Tuning an antibody Fv against a Streptomyces BlaI/MecI/CopY family transcriptional regulator

Target sequence: MGAGTPATAVRRGRRRASGALECEVLAALRRAGTPLTPREVQRELPGALTYCTVVIILRRLHGKHMLTRTPRGRGYAYAAV

Starting Fv, numbered sequentially along each chain: VH: QVQLQESGPGLVKPSETLSLTCTVSGFSLSYVYMHWVRQAPGKGLEWLGVIAYGGRTLYNTPFTSRLTISVDTSKNQFSLKLSSVTAADTAVYYCARVGDNYFSHWGQGTLVTVSS VL: EIVLTQSPDFQSVTPKEKVTITCRASQSVGKFLHWYQQKPDQSPKLLIKHASTLASGIPSRFSGSGSGTDFTLTINSLEAEDAATYYCQQSLTILRTFGQGTKLEIK

Structure prediction before any mutation:
């Protein structure tokens, strides 16, 4: 059990990757310079992140007040604060 | 310091391909969105397209069949090709970089005239 | 596609007067609306970012207001060097659009 974090090296990399993924999502939003939908964020990130994972990350960052969102279609487009 | 400079031929014949290069310095192309915008003489600004981090492109709807934007990171250059040009494609062409949603840096612009 | 419509297309103005330029978006863009100034034979220059925030180095006689669909650029006391064409631009979508432009000339 990784102390405080989640993070033993390889197998716990998912937790560290989750924090790193949050940073990557923020960077993608800032690079685009426009609000992005979860599909658009998914397209901008390297690797094979699932749509559901991207949605979870975006909702978590929004809940932390690090993102704003605007209605778009049935969901939202997100921008970094 | 960030600098952008467009270059290419000033004259292109109808039906041929317009080809432009934007040379950049002061930042790495690997981490930015780079845009092309044009302006016909006496007219307004028209957004053409963007190449995103990772190389994916998005083009304005009228140009989707004719426009190609690409990047060469080893030369710090990104390029525009517009095929099958007509006189309507005569314009000053700008490359531009986004910073914090707006276009923070623009090249000087290069005029391309499409004429027989 | 989000269409931006500016008004007026052209205005001849006297120095020291207040000038108001409007930009209307075909759908809400929130505060993702920016204003540029372009003088002849020059690249556009950022004036106002995010609807109302003055860009660095821009004189305080310039101001912007609005949110959603209706936006205004104001020059409170026109100077001779403000003769230029002004554009609004939305960044709500990856596909950017510009207003058609407003040309200001000095009488």
């Amino acid at each position: 059990m990784g102390a405080g974090t989640p993070a033993t090296a390889v197998r716990r990399g998912r937790r560290r990757a989750s924090g790193a993924l949050e940073c990557e999502v923020l960077a993608a939003l800032r690079r685009a310079g426009t609000p992005l939908t979860p599909r658009e964020v998914q397209r901008e990130l390297p690797g094979a992140l699932t749509y559901c994972t991207v949605v979870i990350i975006l909702r978590r960052l929004h809940g932390k007040h690090m993102l704003t969102r605007t209605p778009r279609g049935r969901g939202y487009a997100y921008a970094a604060v | 310091q960030v600098q952008l400079q467009e270059s290419g031929p000033g004259l292109v014949k109808p039906s041929e391909t317009l080809s432009l290069t934007c040379t950049v310095s002061g930042f790495s192309l690997s981490y930015v969105y780079m845009h092309w915008v044009r302006q016909a003489p006496g007219k307004g600004l028209e957004w053409l397209g963007v190449i995103a981090y990772g190389g994916r492109t998005l083009y304005n709807t009228p140009f989707t069949s004719r426009l190609t934007i690409s990047v060469d990171t080893s030369k710090n250059q990104f390029s525009l090709k517009l095929s099958s040009v007509t006189a309507a494609d005569t314009a000053v062409y700008y490359c531009a970089r986004v910073g914090d949603n707006y276009f923070s840096h623009w090249g000087q612009g290069t005029l391309v005239t499409v004429s027989s | 596609e989000i269409v931006l419509t500016q008004s007026p297309d052209f205005q001849s103005v006297t120095p020291k007067e207040k000038v108001t330029i409007t930009c209307r978006a075909s759908q809400s863009v929130g505060k993702f609306l920016h204003w540029y100034q372009q003088k002849p034979d020059q690249s556009p220059k950022l004036l106002i970012k995010h609807a109302s925030t003055l860009a660095s180095g821009i004189p305080s006689r310039f101001s912007g207001s609005g949110s959603g669909t209706d936006f205004t650029l104001t020059i409170n006391s026109l100077e001779a060097e403000d003769a230029a064409t002004y554009y609004c631009q939305q960044s709500l979508t990856i596909l950017r659009t510009f207003g058609q432009g407003t040309k200001l000339e000095i009488k």

All the structures and binding outcomes here come from computational predictions of the interface, not from measurements.

Round 1. The binder with heavy-chain Tyr53Gly and light-chain Phe32Tyr is predicted to underperform the starting design. Originally, Tyr53 rests against target Arg31, and Phe32 against target Pro35 and Ala79. The variant cannot be placed reliably, so its contacts are unknown. Glycine removes a side chain and may loosen CDR-H2, but the two effects cannot be separated.

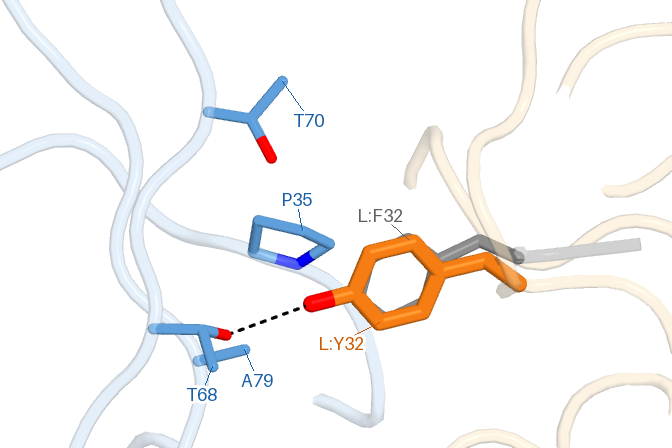
Light-chain Phe32Tyr near target Pro35 and Ala79, with the old side chain in gray, the new one in orange and target residues in blue. These views use one predicted model apiece and draw its polar contacts as dashes; the text follows the consensus of the predictions, so the two can differ.

Round 2. Following heavy-chain Tyr33Leu and light-chain Phe32Val, the target is expected to be bound less well than by the starting design. Tyr33, in CDR-H1, lies against target Arg31, Ala32 and Glu44 and hydrogen-bonds to that glutamate. No dependable structure emerges, but leucine's side chain cannot supply such a bond, and both substitutions remove an aromatic surface.

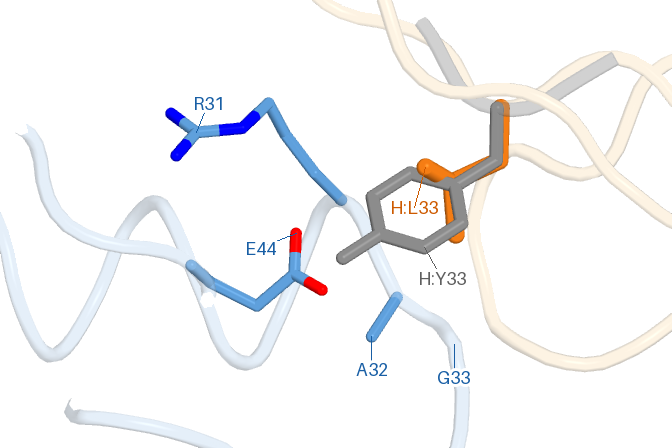
Heavy-chain Tyr33Leu, overlaid on the earlier pose, near target Arg31, Ala32 and Glu44.

Round 3. The binder receives heavy-chain Tyr53His and light-chain Phe32Asp, and the predicted outcome is a decline. The new arrangement is uncertain. Aspartate would put a charge where Phe32 meets the target's nonpolar Pro35 and Ala79, a plausible cost, though histidine could also weaken the contact with target Arg31.

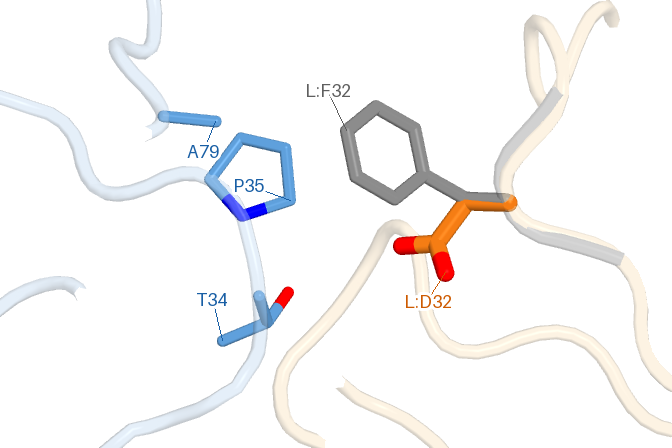
Light-chain Phe32Asp, overlaid on the earlier pose, near target Thr34, Pro35 and Ala79.

Round 4. For this binder, heavy-chain Tyr33Asp with light-chain Leu92Val hinders predicted binding. Leu92, in CDR-L3, hydrogen-bonds to target Thr34 and Arg72 through its backbone, which valine could in principle also do. Without a trustworthy model, one suspect is Asp33, which gives up the ring and could repel target Glu44.

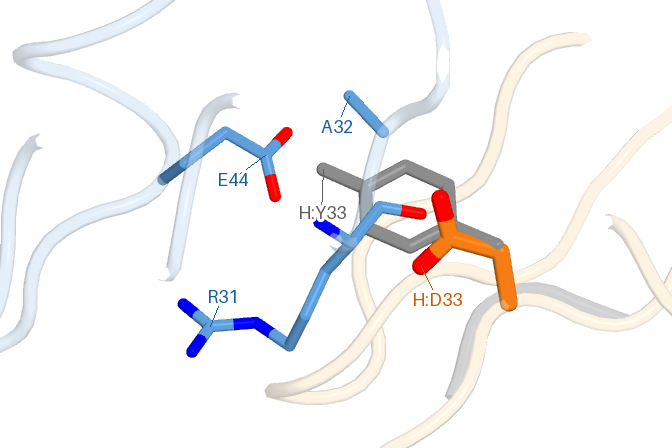
Heavy-chain Tyr33Asp, overlaid on the earlier pose, beside target Arg31, Ala32 and Glu44.

Round 5. After heavy-chain Tyr31Trp and light-chain Leu92His, computed affinity is roughly maintained. Trp31 only grazes target Arg31, as the tyrosine does. His92 keeps the backbone bonds, adds contact with target Thr70 and makes a further hydrogen bond to target Arg72. These additions bring no evident net benefit, so the starting design stays.

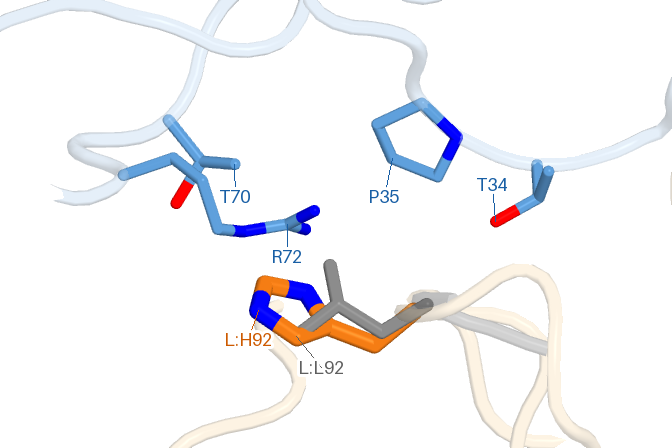
Light-chain Leu92His with target Thr34, Thr70 and Arg72.

Round 6. With heavy-chain Tyr33Leu and Asn101Glu, the predicted change in binding is a decrease. Asn101, in CDR-H3, touches target Gly33 and hydrogen-bonds to its backbone. The variant's contacts are unresolved, but glutamate lacks asparagine's hydrogen-bond donor, and the Tyr33 ring is again missing. Either could matter.

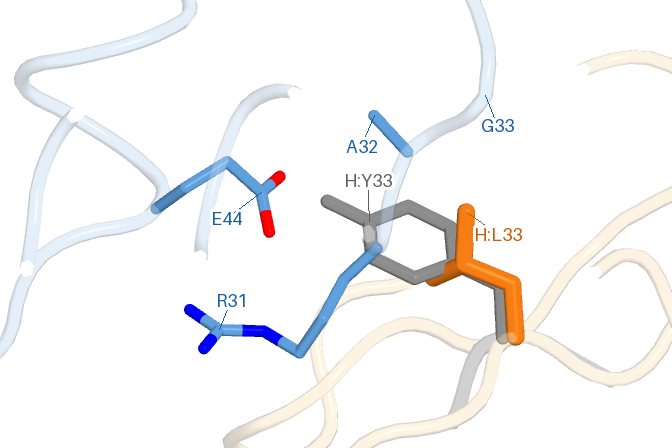
Heavy-chain Tyr33Leu, overlaid on the earlier pose, with target Arg31, Ala32, Gly33 and Glu44.

Round 7. The binder with heavy-chain Tyr53Thr and Gly54Arg is predicted to outbind the starting design. Thr53 only brushes target Arg31 and Glu44, giving up tyrosine's packing. However, where Gly54 has no steady contact, Arg54 lies against target Glu44 and hydrogen-bonds to the backbone of target Arg43. A long, positive side chain plausibly suits this acidic spot at the end of a helix, although neither substitution is tested alone. Both carry forward.

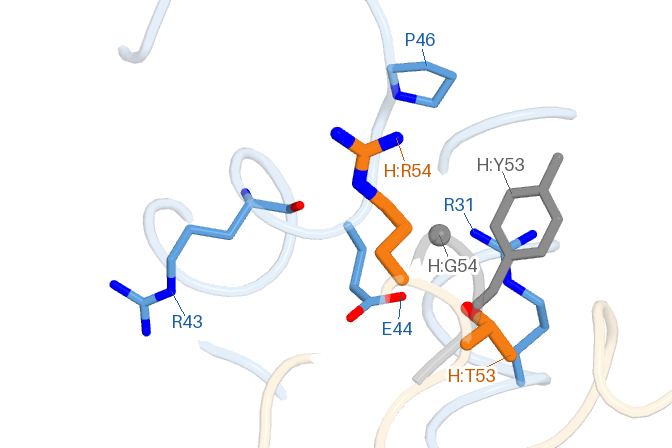
Heavy-chain Tyr53Thr and Gly54Arg with target Arg31, Arg43, Glu44 and Pro46.

Round 8. Following heavy-chain Tyr31Trp and light-chain Phe32Val, the target is expected to be bound far less well than by the best design so far. No clear binding geometry is found. Tyr31 hardly reaches the target, and tryptophan there appears tolerated in round 5, so suspicion falls on valine being too short to cover target Pro35 and Ala79.

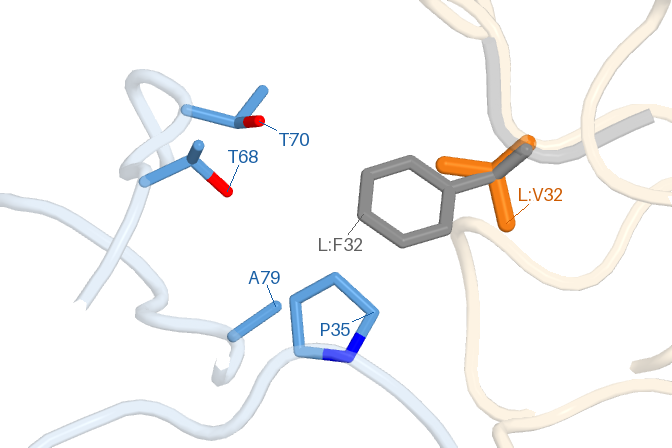
Light-chain Phe32Val, overlaid on the earlier pose, near target Pro35 and Ala79.

Round 9. The light chain takes Phe32Leu and Leu92Tyr, and the modelled result is a decline. In the best design so far, Leu92 touches target Thr70 as well as making its backbone bonds. The variant's placement is doubtful, but tyrosine may crowd that spot, while leucine at 32 keeps the hydrophobicity without offering target Pro35 a flat ring.

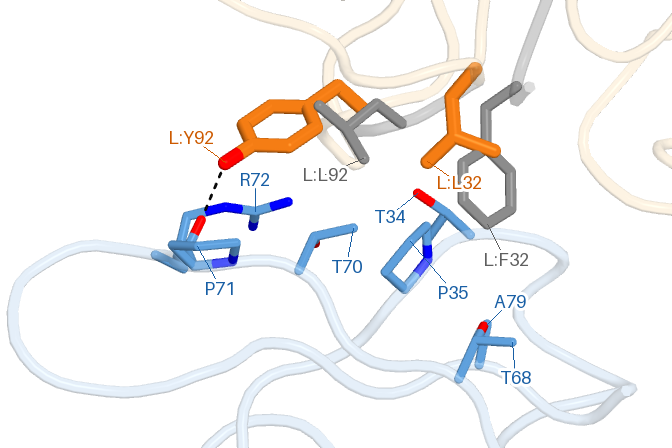
Light-chain Phe32Leu and Leu92Tyr with target Pro35, Thr70, Arg72 and Ala79.

Round 10. Heavy-chain Asn101His with light-chain Phe32Tyr helps predicted binding. Asn101 by now only touches target Gly33, whereas His101 sits against both Gly33 and Thr34 and hydrogen-bonds to their backbones. Tyr32 keeps the contact with target Pro35 but loses Ala79. Because Phe32Tyr also appears in the losing pair of round 1, histidine's broader hold on this loop is a reasonable, though unproven, explanation. Both substitutions are kept.

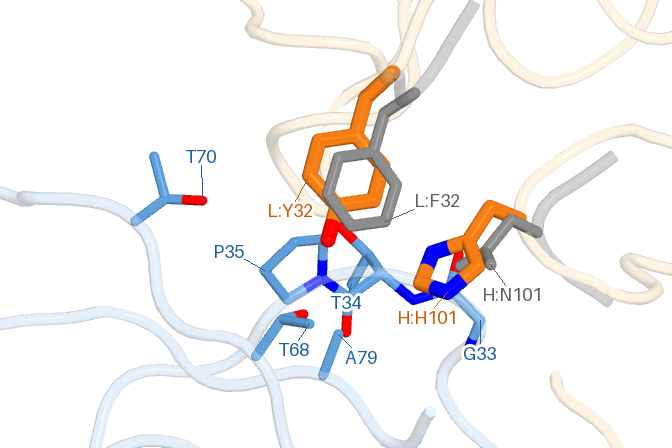
Heavy-chain Asn101His and light-chain Phe32Tyr with target Gly33, Thr34, Pro35 and Ala79.

Round 11. After light-chain Ser91Asp and Arg96Gln, computed affinity drops sharply relative to the best design so far. Ser91 uses its backbone to hydrogen-bond with target Thr34, and Arg96 bonds to the backbone of target Gly33. The new contacts cannot be established, but glutamine may fall short of Gly33, and aspartate may bury an unpaired charge.

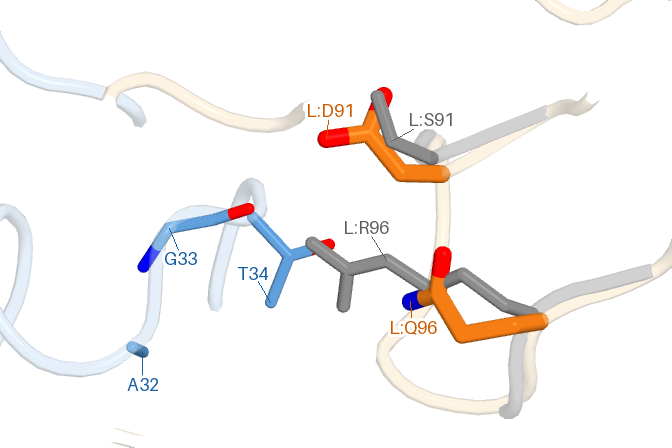
Light-chain Ser91Asp and Arg96Gln, overlaid on the earlier pose, near target Ala32, Gly33 and Thr34.

Round 12. For light-chain Leu92Asp and Arg96Thr, the predicted change in binding is a large decrease. The model settles on no convincing complex. Leucine's contact with target Thr70 and arginine's bond to target Gly33 are both at risk. Another steep loss involving Arg96 suggests that it matters, although both rounds also introduce an aspartate.

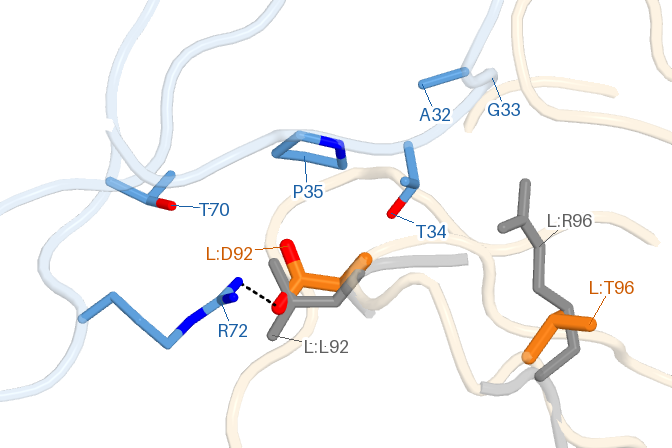
Light-chain Leu92Asp and Arg96Thr with target Gly33, Thr34, Thr70 and Arg72.

Round 13. The binder with heavy-chain Arg54Trp and Arg56Tyr is predicted to fall far short of the best design so far. Arg54 bonds to the backbone of target Arg43 and lies along target Glu44 and Pro46, while Arg56 touches Arg43 despite their like charges. The variant has no reliable fit. Any relief of that repulsion is perhaps outweighed by losing Arg54's interactions or accommodating two bulky rings.

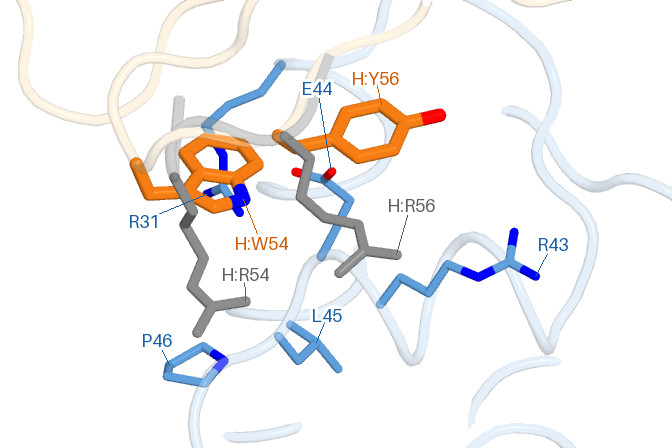
Heavy-chain Arg54Trp and Arg56Tyr, overlaid on the earlier pose, near target Arg43, Glu44 and Pro46.

Round 14. Following heavy-chain Tyr31Asn and Val98Pro, the target is expected to be bound far better than by the best design so far. Locally, little changes: Asn31 still skims target Arg31, and Pro98 meets target Gly33 as valine does. Elsewhere, heavy-chain Arg54 gains a bond to the backbone of target Glu44, and light-chain Leu92 and Thr93 settle against target Arg72. Meanwhile, heavy-chain His101 loses its bonds to target Gly33 and Thr34, and Leu92 loses its bond to Thr34. These trades do not clearly explain so large a gain, though proline might stiffen CDR-H3 in a useful shape. Both substitutions carry forward.

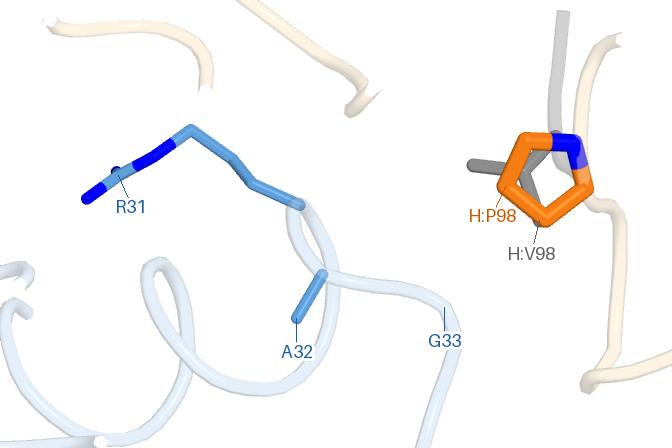
Heavy-chain Val98Pro with target Arg31, Ala32 and Gly33.

Round 15. The binder receives heavy-chain Ala52Asn and light-chain Leu92Trp, and the computed outcome is a steep decline. Ala52 lies just within reach of target Glu44, while Leu92 now fits against target Pro35, Thr70 and Arg72. Both replacements are larger, so crowding is plausible, but the modelled complex is too uncertain to confirm it.

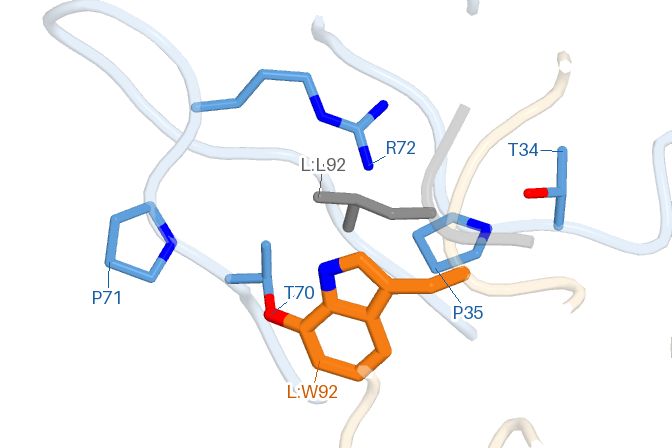
Light-chain Leu92Trp with target Pro35, Thr70 and Arg72.

The best design overall comes from round 14 and is predicted to bind far better than the start. It carries heavy-chain Tyr31Asn, Tyr53Thr, Gly54Arg, Val98Pro and Asn101His, plus light-chain Phe32Tyr.

Final sequence: VH: QVQLQESGPGLVKPSETLSLTCTVSGFSLSNVYMHWVRQAPGKGLEWLGVIATRGRTLYNTPFTSRLTISVDTSKNQFSLKLSSVTAADTAVYYCARPGDHYFSHWGQGTLVTVSS VL: EIVLTQSPDFQSVTPKEKVTITCRASQSVGKYLHWYQQKPDQSPKLLIKHASTLASGIPSRFSGSGSGTDFTLTINSLEAEDAATYYCQQSLTILRTFGQGTKLEIK

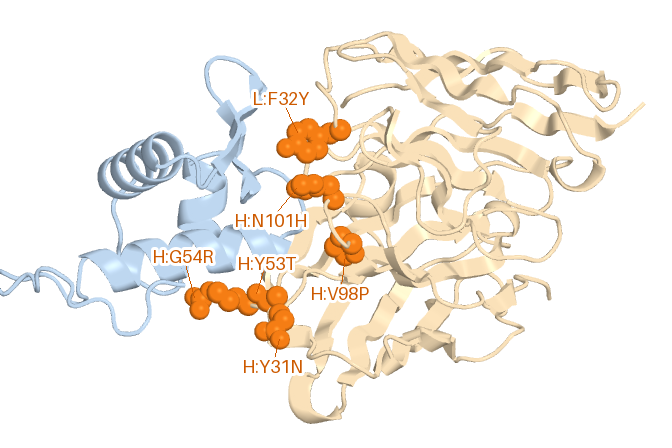
The final complex, with the target in pale blue, the binder in pale orange and side chains that differ from the start as orange spheres.

The predictions favor a binder that meets the target's helical Arg31 and Glu44 with side chains able both to pack and to hydrogen-bond. In the final model, heavy-chain Tyr33 and Thr53 bond to both residues, and heavy-chain Arg54 reaches the Glu44 backbone while resting on target Pro46.

Along the target's loop from Gly33 to Pro35, they favor close-fitting rings (heavy-chain Pro98 and His101, and an aromatic at light-chain 32), with light-chain Arg96 as a long donor to the Gly33 backbone. Beside target Thr70 and Arg72, a medium-sized residue suits light-chain 92: leucine is retained, and histidine appears tolerated.

Since every substitution comes paired, the warnings are inferences. The predictions disfavor removing the aromatic ring at heavy-chain 33 or light-chain 32, replacing heavy-chain Arg54 or light-chain Arg96, putting tyrosine or tryptophan at light-chain 92, and adding acidic side chains at the contact positions tried.